A lone phenylalanine is the only aromatic residue in this mostly helical site, where it sits among small and aliphatic side chains and several charged ones. The target is DNA-directed RNA polymerase subunit beta from Actinomycetes, possibly just one domain of it.

Target sequence: MRAAHDTAHALVDGARDTDDPAVLDRIVAFTDKNGIDALAELWSRSSPSSLPGALWRIYLLRAVIQQDAVGTSLLFQRGIETLTTIDAAVTGAVNPTGPKEIKDLADQILRGVFRGDFGVALDRAASFSRIVASGAGSIADDQELLNPERASELTTRAHRYSVTAEEFATCAKLFRAGTLD

The binder is a 70-residue minibinder that meets the target with its second and third helices.

Starting design: MKESKEEKEFKKKIEKVKKELKKKVPKSKVKKIFSFAEELFEVFGGPSEKVVKIVLKILIALRDYYLKKQ

The predicted pose of the binder on its target:
């Protein structure tokens, strides 16, 4: 959709063109207030492999963390315990990783959209999502016998985070190829 | 401090977009869109020519989306 593409590029390119270092702080504050609600209809319907689709998913990831940092940190901590990959290093999470550290990580990923290496921000988002997916799956396994409804809910969350991780990784690849649009 | 010719032309374009949106889009959504535009001016540090171009591009894209959707 051309409107979603045009709004995404205008916002990102505009933010990256400014010399004002306070712009990042104001962008973060802006997403906390009404967020990008005016753009939500456009961006939420965009392909997950597009610039507006990637921006929407980073916004949603941060919004979920803001709504439930405690719950997200528990999934993340379990994911770190069960994963033996480099995702923890790629994500750049501070150890130990509690609710405040999860919020800070989400803020850093969002800031990377507007300043710094966007491909790195997408890699961090992918690794974060993969860690949380692993944690949700691990807890679902623990709950299966005693609380099968909760285990089913966690399995669904694990799947959604796993798909989101693949989408972010694809976007990082497209961005580095100069074809994320 | 006197407005440049470019600033006056951008203001006219913004008002034109607002009028076009009001014809087809609910009043509350128009208010949300223009509240968003005002916040973008604050985010980028004021209504410089560069910032007005960014905001206008976004408003035109939103206008085209909502008019096509209707």
């Amino acid at each position: 959709m051309r409107a979603a593409h045009d709004t995404a590029h205008a916002l990102v390119d505009g933010a990256r063109d400014t010399d004002d270092p306070a712009v990042l702080d104001r962008i973060v504050a802006f997403t906390d207030k009404n967020g990008i609600d005016a753009l939500a209809e456009l961006w939420s319907r965009s392909s997950p492999s597009s610039l507006p689709g990637a921006l929407w998913r980073i916004y949603l990831l941060r919004a979920v963390i803001q709504q439930d940092a405690v719950g997200t940190s528990l999934l993340f901590q379990r994911g770190i315990e069960t994963l033996t990959t480099i995702d923890a290093a790629v994500t750049g999470a501070v150890n130990p990783t509690g609710p405040k550290e999860i919020k800070d990580l989400a803020d850093q990923i969002l800031r990377g959209v507007f300043r710094g290496d966007f491909g790195v921000a997408l890699d961090r988002a992918a690794s974060f999502s993969r860690i949380v997916a692993s944690g949700a799956g691990s807890i679902a396994d623990d709950q299966e016998l005693l609380n099968p409804e909760r285990a089913s809910e966690l399995t669904t969350r694990a799947h959604r985070y796993s798909v989101t991780a693949e989408e972010f990784a694809t976007c990082a690849k497209l961005f580095r190829a100069g074809t994320l649009d | 401090m006197k407005e440049s010719k470019e600033e006056k032309e951008f203001k006219k374009k913004i008002e034109k977009v607002k009028k076009e949106l009001k014809k087809k889009v609910p009043k509350s959504k128009v208010k949300k869109i223009f509240s968003f535009a005002e916040e973008l001016f604050e985010v980028f540090g004021g209504p410089s020519e560069k910032v007005v171009k960014i905001v206008l591009k976004i408003l035109i894209a939103l206008r085209d989306y909502y008019l096509k959707k209707q």

Every structure and outcome described here is a computed prediction, and none has been measured. Each mutant is made from the best design so far, the incumbent, and judged against it.

Q: The binder's Val43, on helix 2, rests against the target's Arg26, Ile27 and Phe30, and its backbone hydrogen-bonds to that arginine. Does V43A help, hurt or make no difference?

A: It is predicted to hurt badly, so the starting design stays. The mutant cannot be placed reliably on the target, which leaves no contacts to inspect. Perhaps this interface depends on the two methyl groups that alanine lacks.

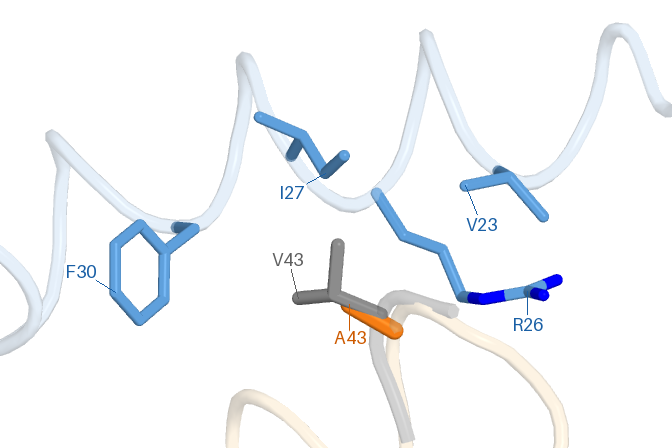
V43A is shown with the old side chain in gray, the new one in orange, and the target's Val23, Arg26, Ile27 and Phe30 in blue. In every panel, a dashed line is a polar contact in that particular model; the text goes by what most predictions agree on, which may be fewer bonds.

Q: On helix 3, the binder's Tyr66 hydrogen-bonds to the target's Glu41. Does Y66F impair binding?

A: Yes, predicted binding is impaired, and the swap is dropped. Phenylalanine only grazes the glutamate. Losing the hydroxyl, and with it the hydrogen bond, is the likely cost.

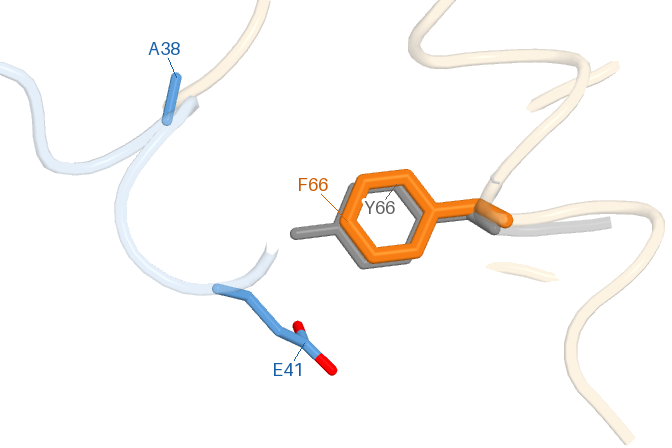
Y66F is shown beside the target's Ala38 and Glu41.

Q: The binder's Ile58, on helix 3, lies against the target's Thr7 and Ala10. With I58V, does the binder become less sticky?

A: Yes, it is modelled as less sticky, so isoleucine stays. Valine touches the target's Leu11 instead, as does the binder's Leu40, while the binder's Tyr65 leaves the target's Met1. The shorter side chain probably lacks the reach to fill this spot.

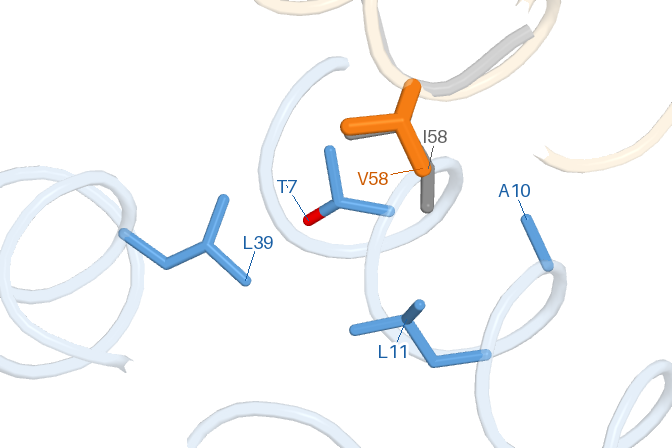
I58V appears among the target's Thr7, Ala10, Leu11 and Leu39.

Q: The binder's Ala61, on helix 3, touches the target's Ala3. How would A61Y change engagement with the target?

A: It greatly weakens predicted engagement and is discarded. No dependable bound arrangement emerges. A plausible reading is that the helices approach too closely here to admit a tyrosine ring.

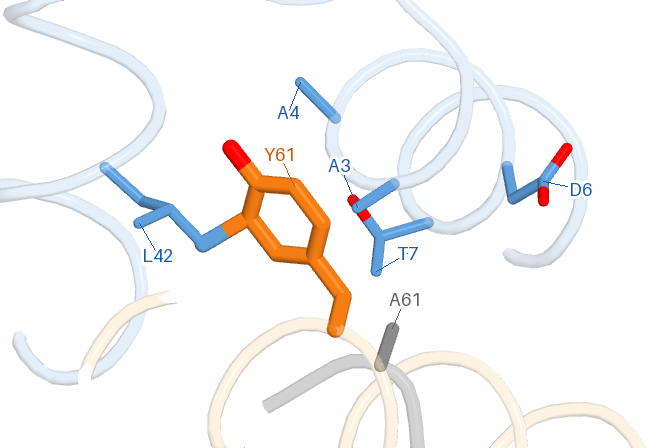
A61Y is drawn with the target's Ala3, Ala4, Asp6, Thr7 and Leu42.

Q: The binder's Phe36, on helix 2, presses against the target's Phe30, Ala38 and Leu39. Does F36T make the binder stick better?

A: Yes, predicted binding improves greatly, and this mutant becomes the incumbent. Threonine hydrogen-bonds to the backbone of the target's Gly35 and nestles against that glycine and Leu39. The binder's Glu39 gains its own hydrogen bond to the glycine's backbone and a contact with the target's Lys33, while the binder's Ile58 reaches the target's Leu11.

Some helix 3 contacts with the target's Glu41 and Leu42 disappear, but the trade seems worthwhile. Glycine leaves its backbone accessible, and a small polar neighbour can probably exploit that where a bulky ring cannot.

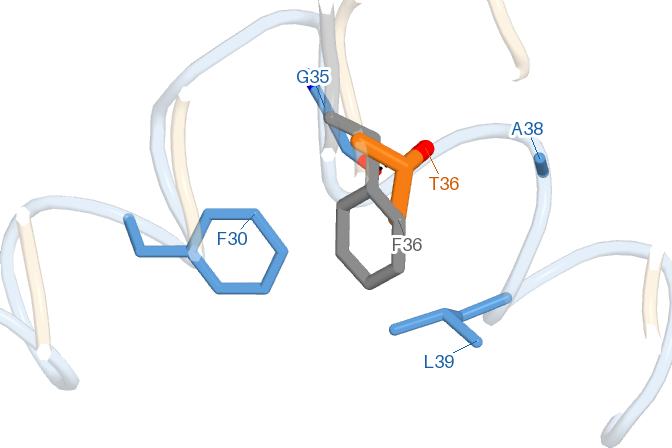
F36T is shown with the target's Phe30, Gly35, Ala38 and Leu39.

Q: The binder's Glu42, on helix 2, hydrogen-bonds through its backbone to the target's Arg26. How would you rate E42Y: helpful, harmful or neutral?

A: Harmful, by prediction, so glutamate remains. Tyrosine keeps the backbone bond and adds packing against the arginine, so the contacts do not explain the decline. Removing a negative charge near a positive residue may be responsible.

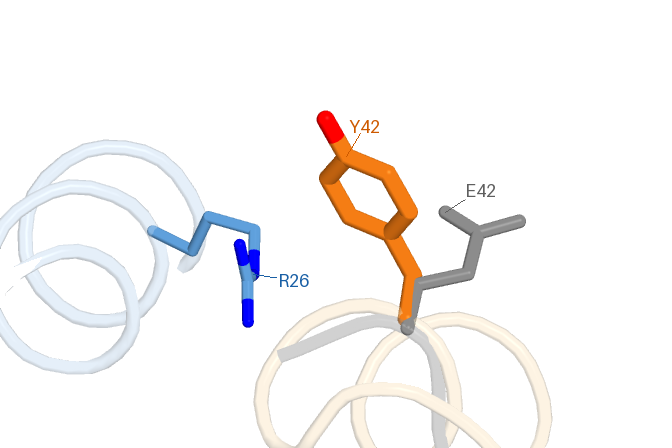
E42Y appears next to the target's Arg26.

Q: With Thr36 now in the binder, its Val43 still meets the target's Arg26, Ile27 and Phe30. Does V43A impair binding in this setting?

A: No, it improves predicted binding and joins the incumbent. Alanine keeps the backbone bond to the target's Arg26 and the packing with Arg26 and Ile27. It gives up the target's Phe30, while the binder's Phe44 gains contact with the target's Ile27.

The same swap was very damaging in the starting design, and only F36T separates the two backgrounds. Threonine may seat helix 2 differently, so that a smaller residue now fits better at position 43.

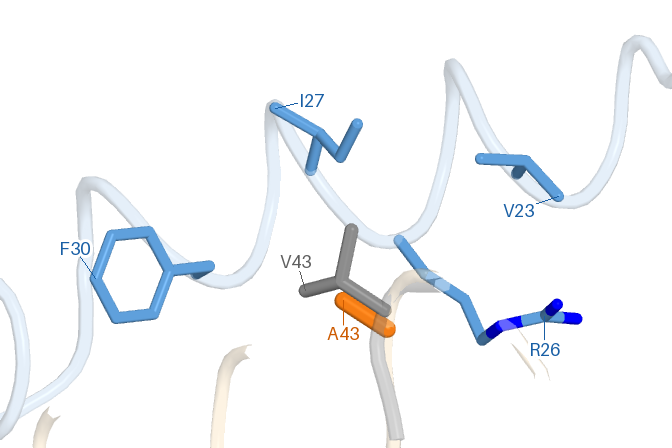
V43A is drawn among the target's Val23, Arg26, Ile27 and Phe30.

Q: The binder's Leu62, on helix 3, sits against the target's Ala38 and Leu39. Does L62W leave the binder less sticky?

A: Yes, far less sticky in the prediction, and leucine is retained. Tryptophan keeps both partners and adds the target's Leu42. However, the binder's Thr36 loses the target's Leu39, the binder's Glu39 loses its hydrogen bond, and the binder's Ile58 loses the target's Leu11. The large ring probably wedges the surrounding interface apart.

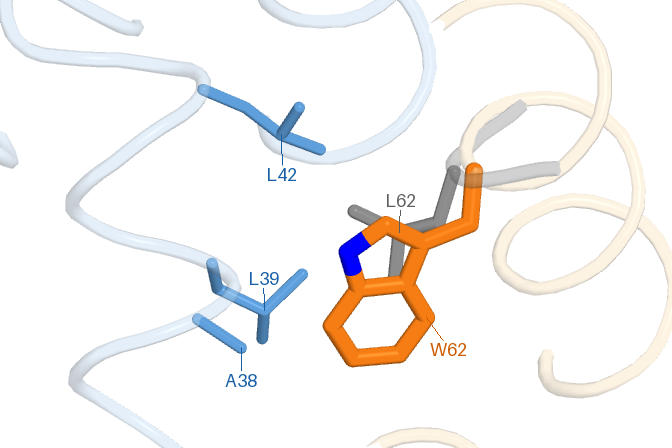
L62W is shown against the target's Ala38, Leu39 and Leu42.

Q: The binder's Tyr65, on helix 3, touches the target's Met1, Ala3 and Leu42. What would Y65F do to engagement?

A: It leaves computed engagement about the same, and the incumbent stands. Phenylalanine contacts the target's Met1, Leu42 and Arg45, suggesting that the ring does most of the work here.

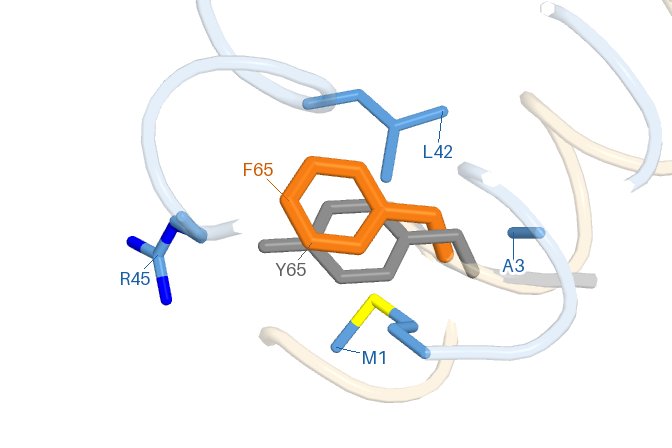
Y65F appears with the target's Met1, Ala3, Leu42 and Arg45.

Q: In the present incumbent, the binder's Tyr66 still hydrogen-bonds to the target's Glu41. In your view, does Y66F make this version stick better?

A: No, predicted binding stays roughly where it was, and tyrosine is kept. Phenylalanine now leans on the glutamate, while the binder's Tyr65 loses the target's Ala3. In the starting design this ring hardly reached the glutamate and the swap hurt, so closer packing may now offset the missing bond.

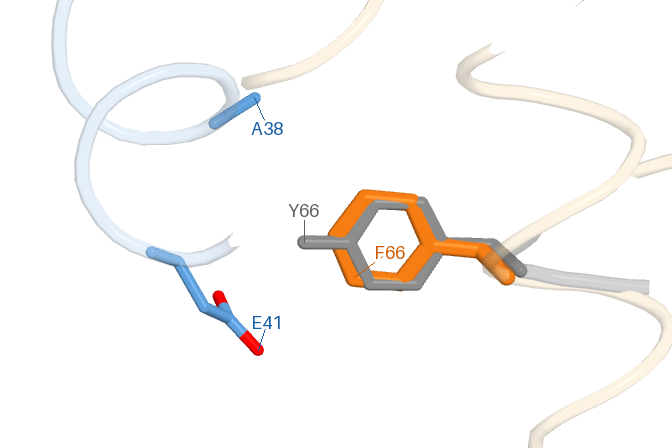
Y66F is drawn near the target's Ala38 and Glu41.

Q: The binder's Lys29, on helix 2, forms a salt bridge with the target's Glu41, and the binder's Ala61 touches the target's Ala3. Does K29T/A61G help, hurt or do neither?

A: The pair is predicted to help, and both swaps enter the incumbent. Threonine has no lasting target contact, and glycine only brushes the target's Ala3, Thr7 and Leu42. The gains lie elsewhere: the binder's Lys32 meets the target's Ala38, the binder's Ile58 reaches the target's Leu39, and the binder's Tyr65 trades contact with the target's Ala3 for a hydrogen bond to Glu41.

Glycine may let helix 3 settle closer, which would fit the poor showing of tyrosine there. Neither swap is tested alone, though, so neither can take the credit.

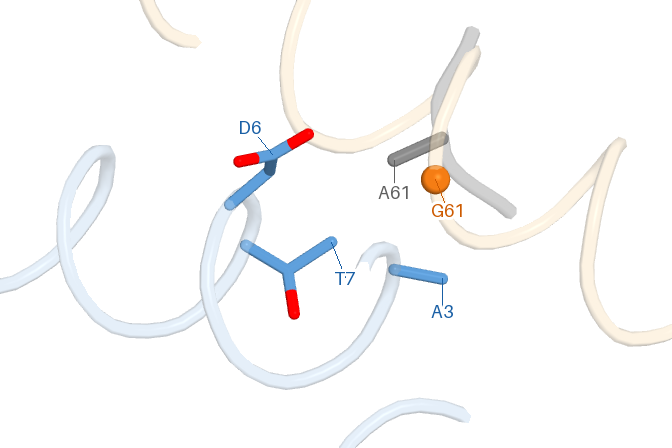
A61G is shown facing the target's Ala3, Asp6 and Thr7.

Q: The binder's Thr36 touches the target's Gly35 and Leu39 and hydrogen-bonds to the glycine's backbone. Is binding impaired by T36M?

A: Yes, modelled binding suffers, so threonine stays. Methionine keeps both neighbours and adds the target's Phe30, but the hydrogen bond goes. The binder's Lys32 also loses its contact with the target's Ala38 and a salt bridge to Glu41. Like phenylalanine before it, methionine seems too large and nonpolar for this spot.

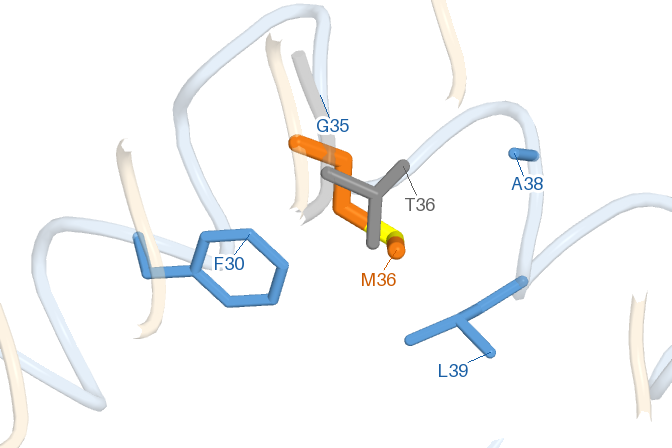
T36M appears among the target's Phe30, Gly35, Ala38 and Leu39.

Q: The binder's Glu39, on helix 2, lies along the target's Phe30 and Lys33 and hydrogen-bonds to the backbone of Gly35. With E39W, does the binder lose stickiness?

A: Yes, it is expected to be less sticky, and the swap is set aside. Tryptophan touches all three residues but makes no such bond, and the binder's Thr36, Leu40 and Ala43 each shed a contact. A carboxylate can accept a hydrogen bond from a backbone amide, which probably matters more here than added bulk.

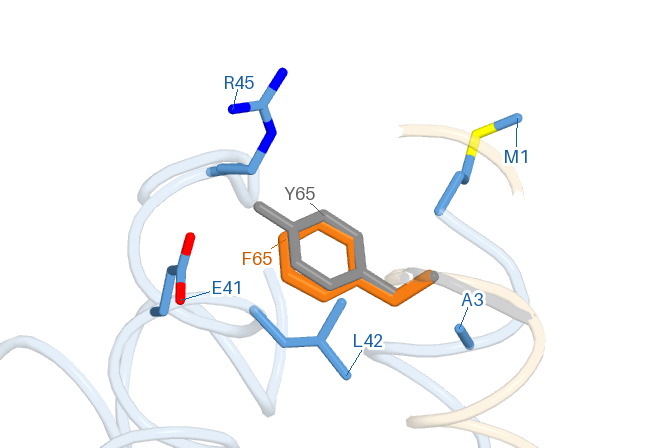
E39W is drawn with target residues including Phe30, Lys33, Asn34 and Gly35.

Q: On helix 3, the binder's Lys50 touches the target's Asp17 and hydrogen-bonds to its backbone, while the binder's Ile54 covers the target's Gly14. How would K50R/I54Y alter engagement?

A: Predicted engagement is essentially unchanged, and neither swap is adopted. Arginine bonds to the backbone of the target's Gly14 and touches Asp17 and Thr18. Tyrosine spreads over the target's Ala10, Asp13, Gly14 and Asp17, hydrogen-bonding to the last. Meanwhile the binder's Phe44 loses the target's Ala15 and Val23, so gains and losses may cancel.

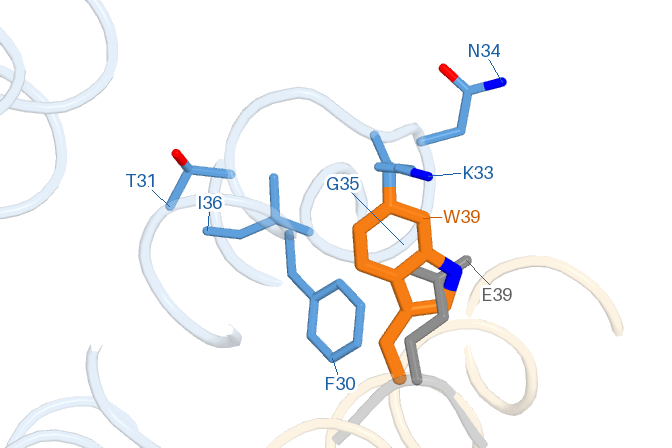
K50R/I54Y is shown with the target's Ala10, Asp13, Gly14, Asp17, Thr18 and Val23.

Q: The binder's Tyr65 now contacts the target's Met1, Glu41, Leu42 and Arg45, with a hydrogen bond to the glutamate. Would you expect Y65F to make the binder stick better?

A: No, computed binding again stays about level, and tyrosine remains. Phenylalanine gives up the bond and the methionine contact but holds the other three partners. The hydroxyl appears dispensable even when it has a partner.

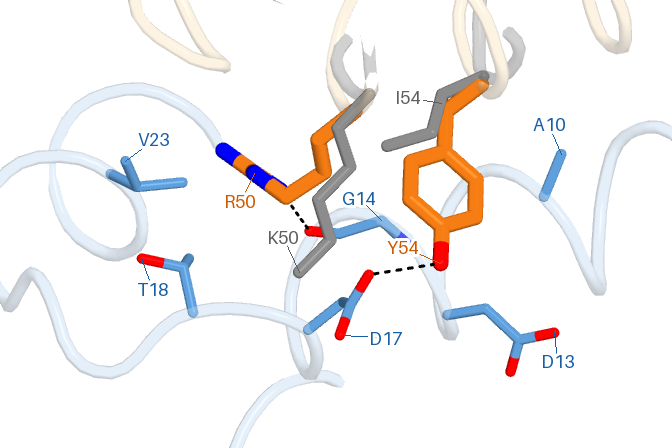
Y65F appears beside the target's Met1, Ala3, Glu41, Leu42 and Arg45.

Q: The binder's Lys32, on helix 2, touches the target's Ala38 and forms a salt bridge with Glu41. Is K32A helpful, harmful or neutral?

A: It is predicted to be neutral, so the incumbent is unchanged. Alanine makes no consistent contact with the target, and the binder's Tyr65 slips off the target's Met1. The bridge may add little because the binder's Tyr65, Tyr66 and Lys69 already attend to the same glutamate.

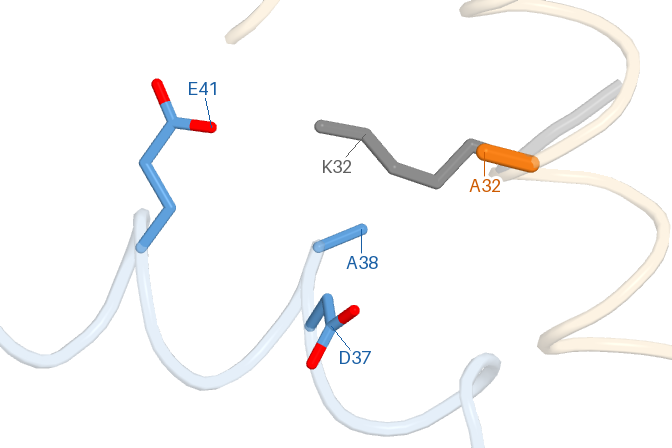
K32A is drawn near the target's Asp37, Ala38 and Glu41.

The best design overall carries K29T/F36T/V43A/A61G. It is predicted to bind far better than the starting design, and its interface is modelled with confidence.

Final design: MKESKEEKEFKKKIEKVKKELKKKVPKSTVKKIFSTAEELFEAFGGPSEKVVKIVLKILIGLRDYYLKKQ

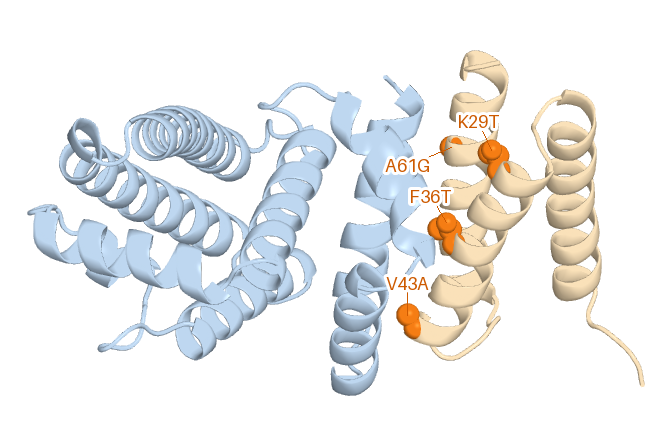
The final complex shows the target in pale blue and the binder in pale orange, with the side chains that differ from the start as orange spheres.

What, then, does this target want from a binder? On helix 2, the predictions favor a small polar threonine at position 36 and glutamate at 39, both hydrogen-bonding to the backbone of the target's Gly35. Alanine is preferred at 43, but only once that threonine is present. The binder's Leu40 and Phe44, never varied, supply nonpolar packing, the first against the target's Phe30 and the second against its Leu11, Gly14, Ala15, Val23 and Ile27. Glutamate does better than tyrosine at 42, beside the target's Arg26.

On helix 3, the predictions favor isoleucine over valine at 58, leucine over tryptophan at 62, and a very small residue at 61, where glycine helps in company with K29T. Either tyrosine or phenylalanine serves at 65. Tyrosine is the safer choice at 66, since its hydroxyl appears to matter in one background, whereas the salt bridge from position 32 looks optional.

The main thing to avoid is added bulk at binder positions 36, 39, 61 and 62. In these models, a close fit that preserves the hydrogen bonds to the target's backbone fares better than a larger side chain that merely touches more residues.